# Tuning a nanobody against an archaeal DUF424 protein

The target, a DUF424 family protein from Archaea: MYLKIHGKDGKKTVAVCDCELLGRVLFGNGMKLDLKKYAGFYKGEKTQDAALIADALLNADSANLVGERCIKIALEKGFASEENVMHIGGVPHLQIYRFSP

The starting binder, a nanobody: QVQLVESGGGSVQAGGSLRLSCAASGNTSSVSNVGWFRQAPGKEREGVAALNKPTGLEYYADSVKGRFTVSLDNAKNTVYLQMNSLKPEDTALYYCAATNRSYIPRRPKESDFTYWGQGTQVTVSA

Here is the predicted structure of the unmutated complex.
């Protein structure tokens, strides 16, 4: 899995992507996700450490996850539920937001 | 403040193609999502396509998927809508829209967008 943490205006956005998906273009359900053109958003530190992923998600203001492995971690740790997962060409995609205070 | 100006509208026969442009100016670096809406006479304005700039996630309404493509040229601060295989039911006033919200629902709504262009007319004759 790739893990990348983005900081902007005091907010943290976490990107997590299963490694095999990077460089692919996904189509489905009226959506397109170009992981080749937008690889720079997802391609961060390569890890298989679920605890590292969970810690990043805990401290994030928002997150974008692509792939079964990374999304399974988010679901098991209670960051989201299955009804929040959408599929793009059979590949699961998940967005997580924190509410403003 | 962000200003949006659409261009490229016009009249075309069914089966034809048009490319709409939306030039953005002002504080464009804060914009995270861009989209295209359309309003036919006597109908509500509907979302047609959207693009999340950081992730590249694209959305298309069922009525246009496979025919329309949204794209962005960051260097020119310009959003495009390529419209192919046009049908008479595509006739509408087309609006460019933008927002700094980081989340866009599966079906973008007018309330999700902050900045709007004045619209460009597309007319498709049978």
């Amino acid at each position: 899995m790739y893990l990348k943490i983005h900081g902007k205006d005091g907010k943290k956005t976490v990107a997590v992507c299963d490694c095999e998906l990077l460089g692919r273009v996904l189509f489905g359900n009226g959506m397109k996700l170009d992981l080749k053109k937008y690889a720079g958003f997802y391609k961060g530190e390569k890890t298989q450490d679920a605890a590292l992923i969970a810690d990043a998600l805990l401290n994030a203001d928002s997150a974008n996850l692509v792939g079964e492995r990374c999304i399974k971690i988010a679901l098991e740790k209670g960051f989201a539920s299955e009804e929040n997962v959408m599929h793009i060409g059979g590949v699961p995609h998940l967005q997580i937001y924190r509410f403003s205070p | 403040q962000v200003q949006l100006v659409e261009s490229g509208g016009g009249s075309v026969q069914a089966g034809g193609s048009l490319r709409l442009s939306c030039a953005a100016s002002g504080n464009t670096s804060s914009v995270s999502n861009v989209g295209w809406f359309r309003q036919a006479p006597g109908k509500e304005r509907e979302g047609v396509a959207a693009l999340n700039k950081p992730t590249g996630l694209e959305y298309y309404a069922d009525s246009v998927k496979g025919r329309f493509t949204v794209s962005l040229d960051n260097a020119k601060n310009t959003v495009y809508l390529q419209m192919n295989s046009l049908k008479p039911e595509d006739t509408a006033l087309y609006y460019c829209a933008a927002t700094n919200r980081s989340y866009i629902p599966r079906r973008p709504k007018e309330s999700d967008f902050t900045y709007w262009g004045q619209g460009t007319q597309v007319t498709v004759s049978a």

In the starting model, the nanobody's CDR2 loop lies against target Phe41, on a helix, and along the target strand carrying Met31, Lys32 and Leu33. CDR3 reaches target Met86 and Tyr97. Numbering is sequential along each chain rather than by an antibody scheme.

All structures and binding effects here are computed, not measured, and may be mistaken. Each candidate adds a nanobody mutation to the baseline, the best design so far.

## 1. Thr55→Ile

Thr55, in CDR2, packs against target Phe41. What happens to predicted binding if we go with isoleucine?

Result: It gets much weaker.

The model no longer places the nanobody with confidence, so there are no reliable contacts to read. The extra bulk or the missing hydroxyl may be responsible. Thr55 stays.

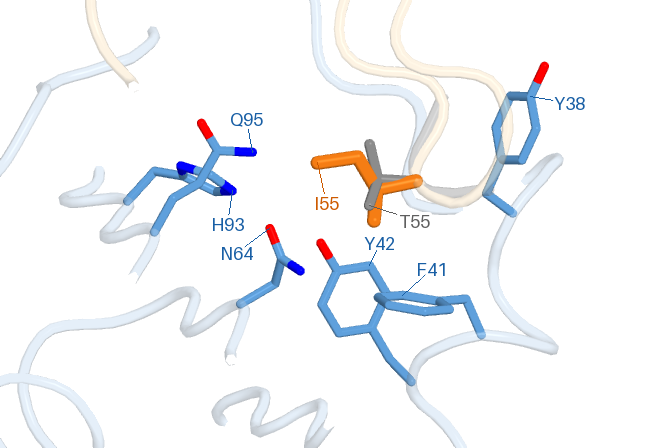
Thr55→Ile near Phe41, Tyr42 and Asn64, with the old side chain gray, the new one orange and target residues blue. The close-ups each come from a single predicted structure, whose polar contacts are dashed; the text counts only contacts that most of the models share.

## 2. Arg106→Pro

Arg106, in CDR3, rests on target Met86. Does proline push the predicted affinity up or down?

Result: Up.

Proline keeps that contact, and nanobody Thr55 gains one with target Asn64. An uncharged ring plausibly suits the greasy methionine better than a long, charged side chain does. Pro106 joins the baseline.

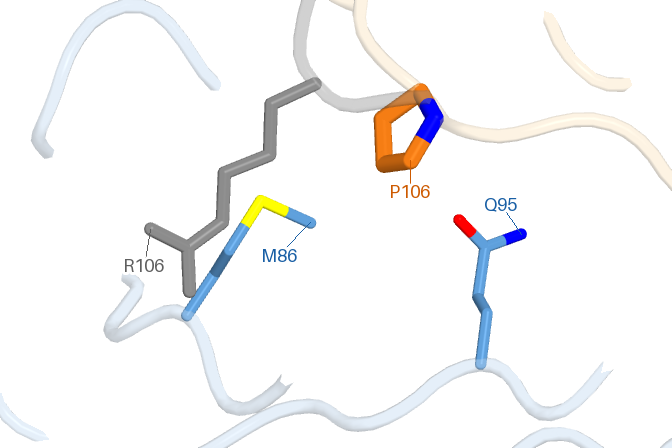
Arg106→Pro beside target Met86 and Gln95, with the old binder laid onto the new pose.

## 3. Asn33→Ala

Asn33, in CDR1, has no steady contact with the target. Would an alanine variant lose grip?

Result: No, its grip is predicted to tighten.

Alanine makes no steady contact either, but the backbone of nanobody Thr55 now hydrogen-bonds to target Tyr42. The effect looks indirect, perhaps a change in how the loops settle. Ala33 is carried forward.

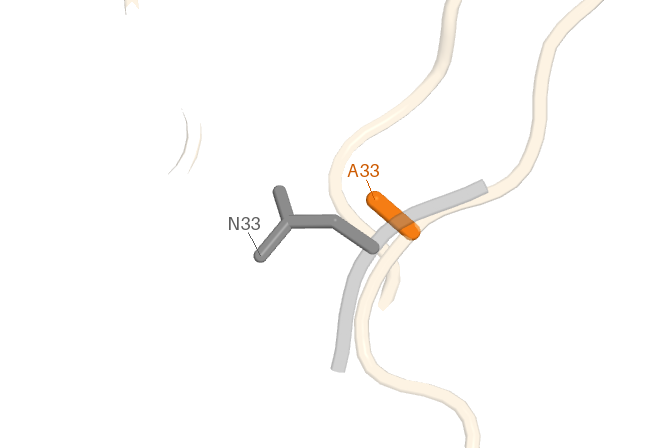
Asn33→Ala, with no target residue close enough to draw.

## 4. Lys53→Ile

Lys53, in CDR2, only grazes target Tyr38. If the budget covers only variants predicted to improve binding, does isoleucine qualify?

Result: It doesn't; predicted binding is about flat.

Isoleucine finds no lasting partner on the target, which suggests that this side chain contributes little. The baseline keeps Lys53.

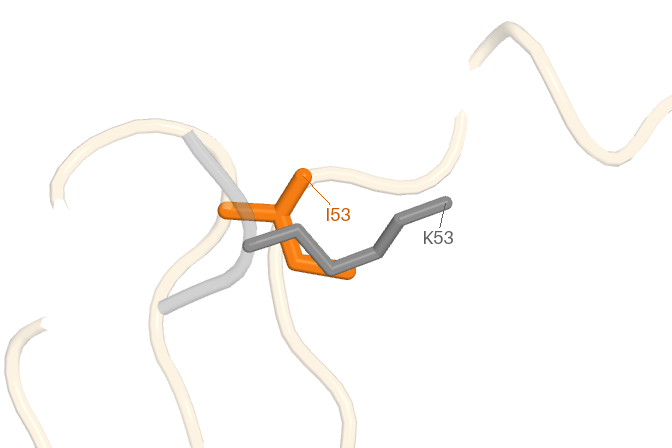
Lys53→Ile, with no target residue within drawing range.

## 5. Glu58→Trp

Glu58, in CDR2, lies against target Lys32, and their backbones share a hydrogen bond. Is tryptophan a favourable change?

Result: No, it is predicted to be strongly unfavourable.

Both contacts survive, and nanobody Gly56 even adds a backbone bond with target Asp34, so the contacts don't explain the drop. Losing a negative charge beside the positive lysine is one possibility. Glu58 remains.

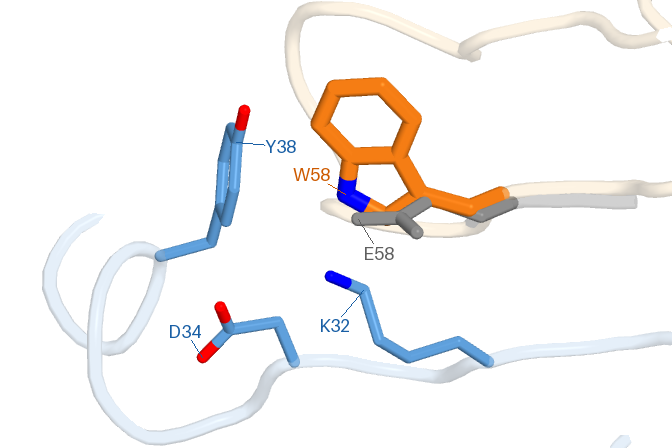
Glu58→Trp alongside target Lys32, Asp34 and Tyr38.

## 6. Thr55→His

Thr55 now touches target Phe41 and Asn64, and its backbone bonds to target Tyr42. What happens to binding with histidine here?

Result: Modelled binding becomes far weaker.

Histidine packs against all of these residues, but the bond to Tyr42 disappears. As with isoleucine, the side chain may be too big for the space. The mutation is dropped.

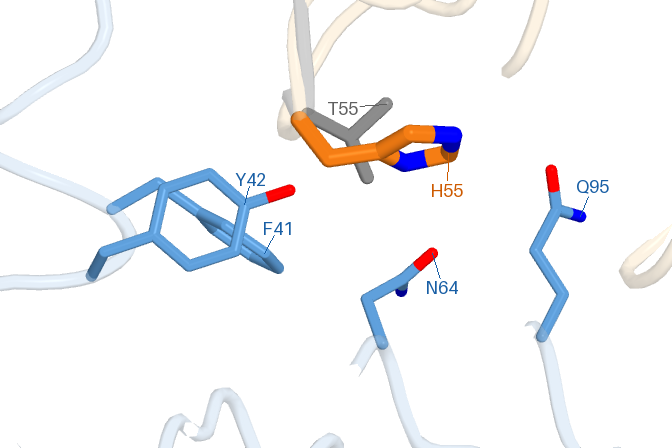
Thr55→His among target Phe41, Tyr42, Asn64 and Gln95.

## 7. Thr55→Tyr

Thr55 still sits against target Phe41 and Asn64, bonded to Tyr42. Which way does tyrosine move the affinity?

Result: Sharply down, in the prediction.

Tyrosine keeps those contacts and reaches target Gln95. Nearby, nanobody Gly56 bonds to the backbone of target Asp34, while nanobody Glu58 forms a salt bridge with target Lys32 but approaches the like-charged Asp34.

Every replacement tried at 55 is larger than threonine, so size is the simplest shared explanation. Thr55 stays.

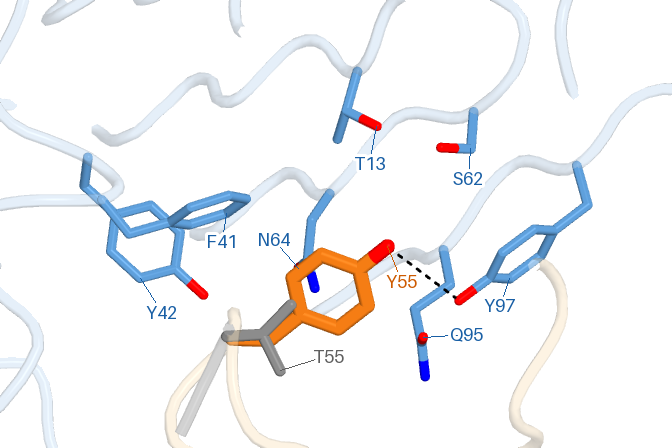
Thr55→Tyr surrounded by target residues including Phe41, Tyr42, Asn64 and Gln95.

## 8. Gly56→Ile

Gly56, in CDR2, brushes target Lys32, Leu33, Asp34 and Tyr38. Would the nanobody lose grip with isoleucine here?

Result: Yes, its predicted grip loosens greatly.

Isoleucine presses against target Tyr38, Phe41 and Tyr42, and the pose shifts. Nanobody Asn52 and Lys53 gain hydrogen bonds to target Gln95 and Tyr97, respectively, but Thr55 loses its hold on Phe41, Tyr42 and Asn64. The added side chain seems to displace its neighbour, and Gly56 is kept.

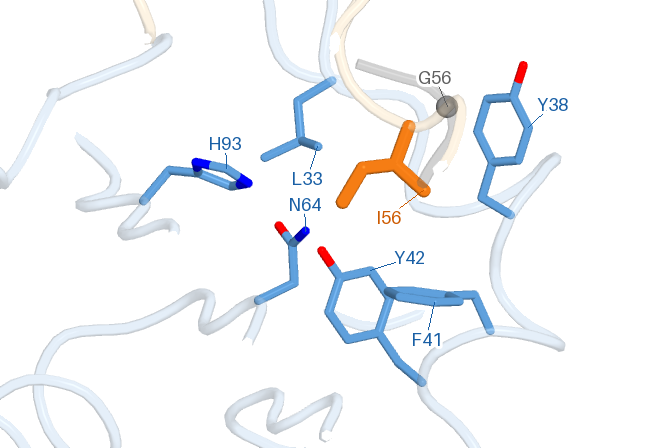
Gly56→Ile facing target Tyr38, Phe41 and Tyr42.

## 9. Leu51→Tyr

Leu51, in CDR2, makes only glancing contact with target Tyr38. Does tyrosine earn a place in the budget?

Result: It doesn't; computed binding falls steeply.

The new tyrosine hydrogen-bonds to Tyr38, but nanobody Thr55 loses its bond to target Tyr42. Leucine may help shape the loop in a way the larger ring cannot. The baseline is unchanged.

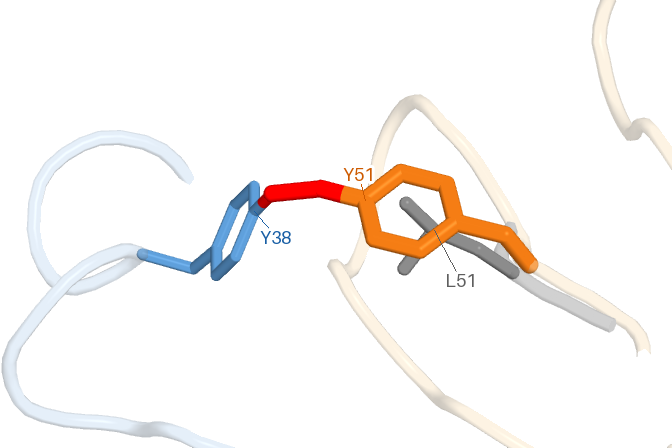
Leu51→Tyr next to target Tyr38.

## 10. Pro54→Gly

Pro54, in CDR2, leans on target Phe41. Would glycine be favourable for binding?

Result: Yes, the prediction is favourable.

Glycine only skims target Tyr38 and Phe41, while nanobody Arg107 gains a hydrogen bond to the backbone of target Asn29. A more flexible CDR2 may let the whole nanobody seat better, outweighing the lost packing. Gly54 enters the baseline.

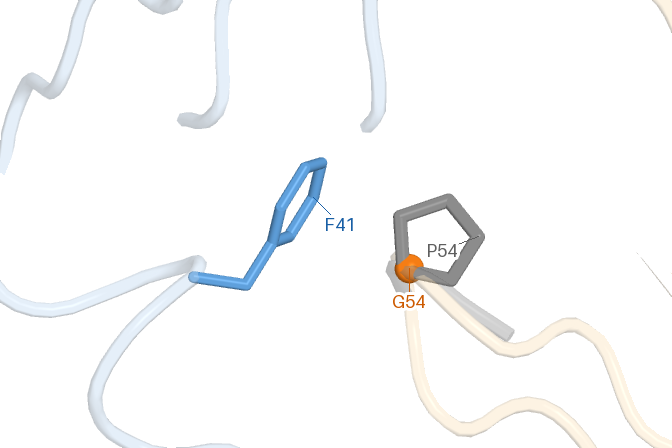
Pro54→Gly beside target Phe41.

## 11. Gly56→Arg

Gly56 remains in light contact with target Lys32, Leu33, Asp34 and Tyr38. What happens if we go with arginine?

Result: Binding is predicted to weaken a great deal.

Arginine lies against target Tyr38 and Phe41, and the pose moves again. Nanobody Gly54 bonds to target Asn64, and Thr55 leaves Phe41 for target His93 and Gln95. Nanobody Tyr103 and Ile104 both lose contact with Gln95.

Greasy or charged, a large side chain here appears to force a rearrangement. Gly56 stays.

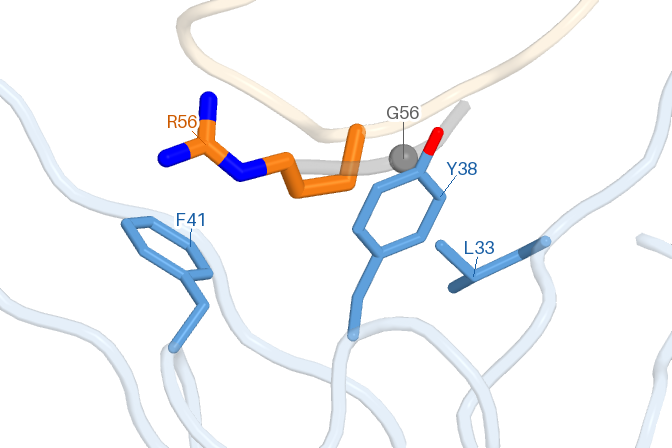
Gly56→Arg near target Leu33, Tyr38 and Phe41.

## 12. Pro106→Tyr

Pro106, in CDR3, sits against target Met86. Does tyrosine send the affinity up or down?

Result: Up, according to the model.

Tyrosine packs against target Met31, Met86, His93 and Gln95. It also hydrogen-bonds to the His93 side chain and to the backbones of His93 and Gln95. Like proline it is uncharged, but it probably fills the space more fully, with a hydroxyl to suit the polar groups.

Elsewhere, nanobody Leu57 reaches target His93, Tyr59 reaches target Met31, and the Ile104 backbone bonds to target Tyr97, although Tyr103 slips off Gln95. Tyr106 is adopted.

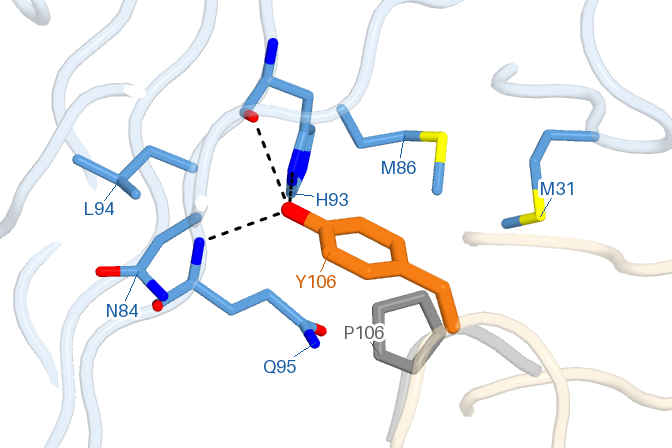
Pro106→Tyr among target residues including Met31, Met86, His93 and Gln95.

## 13. Tyr59→His

Tyr59, in CDR2, now rests on target Met31. Would histidine loosen the grip?

Result: No, the expected grip stays about the same.

Histidine covers the same methionine, so either flat ring seems adequate. The baseline retains Tyr59.

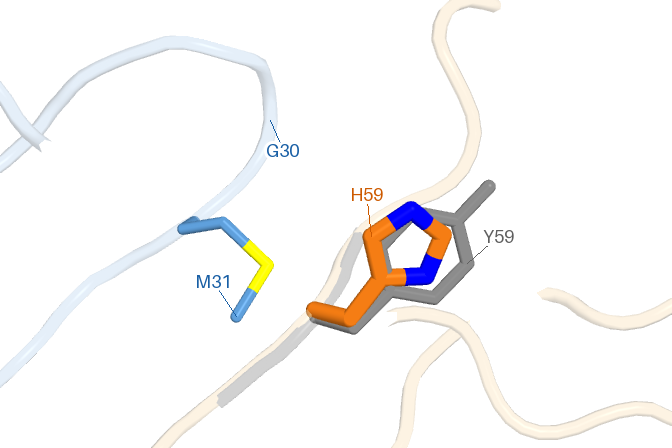
Tyr59→His by target Gly30 and Met31.

## 14. Leu51→Pro

Leu51 still just brushes target Tyr38. On a budget reserved for improvements, does proline qualify?

Result: It doesn't; predicted binding goes far down.

Proline has no steady target contact. Nanobody Gly56 gains a backbone bond with target Asp34, but Ser29 loses its bond to target Lys8 and Ile104 its bond to target Tyr97. Together with the tyrosine result, this suggests that leucine supports the arrangement of the loops. Leu51 is kept.

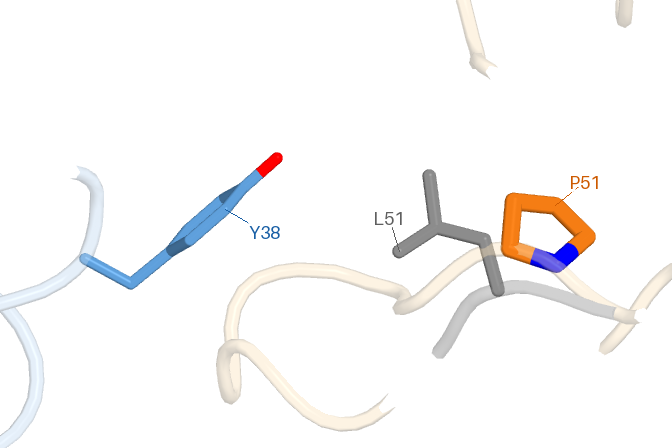
Leu51→Pro near target Tyr38.

## 15. Ser29→Gly

Ser29, in CDR1, hydrogen-bonds through its backbone to target Lys8. Is glycine a favourable swap?

Result: It is predicted to be roughly neutral.

The bond persists, as it can without a side chain. Nanobody Tyr106 adds a bond to the backbone of target Leu94, with no clear benefit. Ser29 stays.

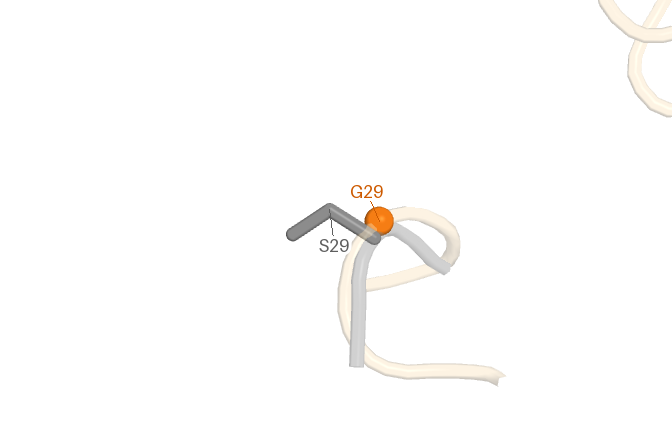
Ser29→Gly, with no target residue near enough to show.

## 16. Ser29→Gln

Ser29 again starts with its backbone bonded to target Lys8. What happens with the longer glutamine?

Result: Nothing really; modelled binding is roughly unchanged.

The Lys8 bond holds, and nanobody Tyr106 again picks up target Leu94. Side-chain identity appears to matter little at this position, and the baseline stands.

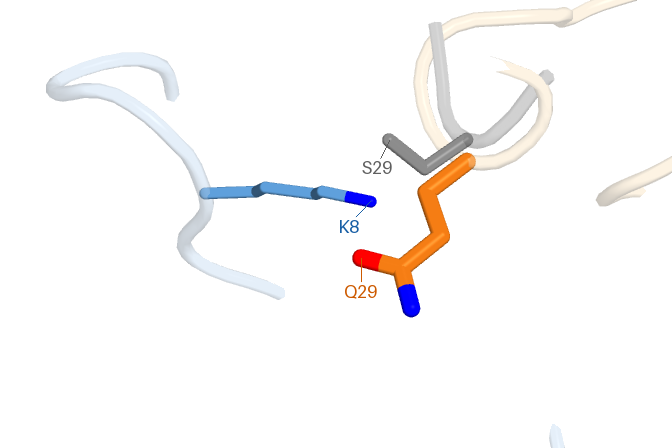
Ser29→Gln beside target Lys8.

## 17. Pro105→Thr

Pro105, in CDR3, lightly touches target Gln95. Does threonine raise or lower the affinity?

Result: It lowers the predicted affinity.

Threonine makes no steady contact, and the nanobody loses the links from Leu57 to target His93, Tyr59 to target Met31, and Arg107 to target Asn29. Proline's rigidity probably helps hold CDR3, and with it the interface, in place. Pro105 remains.

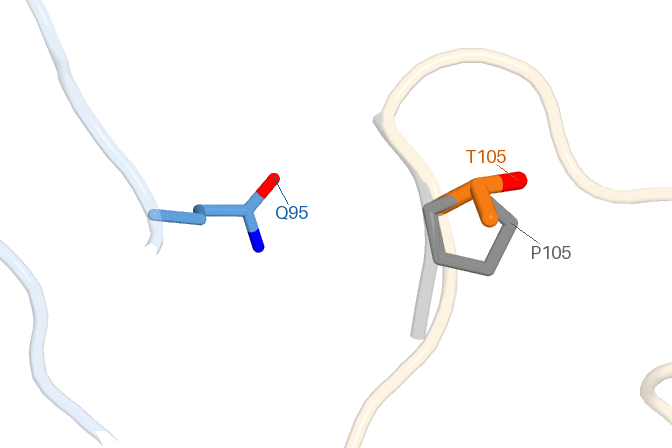
Pro105→Thr next to target Gln95.

## What this target wants

The best design is candidate 12: QVQLVESGGGSVQAGGSLRLSCAASGNTSSVSAVGWFRQAPGKEREGVAALNKGTGLEYYADSVKGRFTVSLDNAKNTVYLQMNSLKPEDTALYYCAATNRSYIPYRPKESDFTYWGQGTQVTVSA

It differs from the start by Asn33→Ala, Pro54→Gly and Arg106→Tyr. Its predicted binding is far better, and its interface is modelled with confidence.

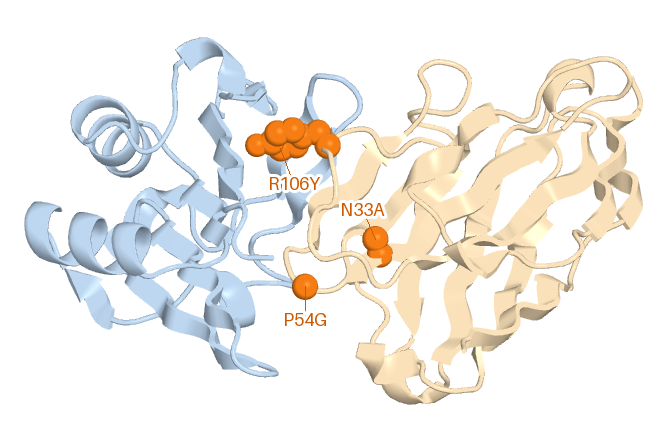
The final complex, with the target pale blue, the binder pale orange and the changed side chains as orange spheres.

In CDR3, the predictions favor tyrosine at 106, combining packing and hydrogen bonds among target Met31, Met86, His93 and Gln95, with rigid Pro105 beside it. Nanobody Tyr103 rests on target Tyr97, the Ile104 backbone bonds to target Gln95 and Tyr97, and Arg107 reaches target Asn29.

In CDR2, they favor a compact Gly54, Thr55 and Gly56, with the threonine against target Phe41, Tyr42 and Asn64. Nonpolar Leu57 covers target Met31, Leu33 and His93, and either tyrosine or histidine serves at 59. Nanobody Glu58 and framework Tyr60 pair their backbones with target Lys32 and Gly30. Away from direct contact, Leu51 and Ala33 are preferred, while positions 29 and 53 tolerate the swaps tried.

The predictions argue against bulk at 55 or 56, tryptophan at 58, tyrosine or proline at 51, and threonine at 105. Several of those mutations add contacts yet weaken modelled binding, so judge each new contact by what it does to the rest of the interface.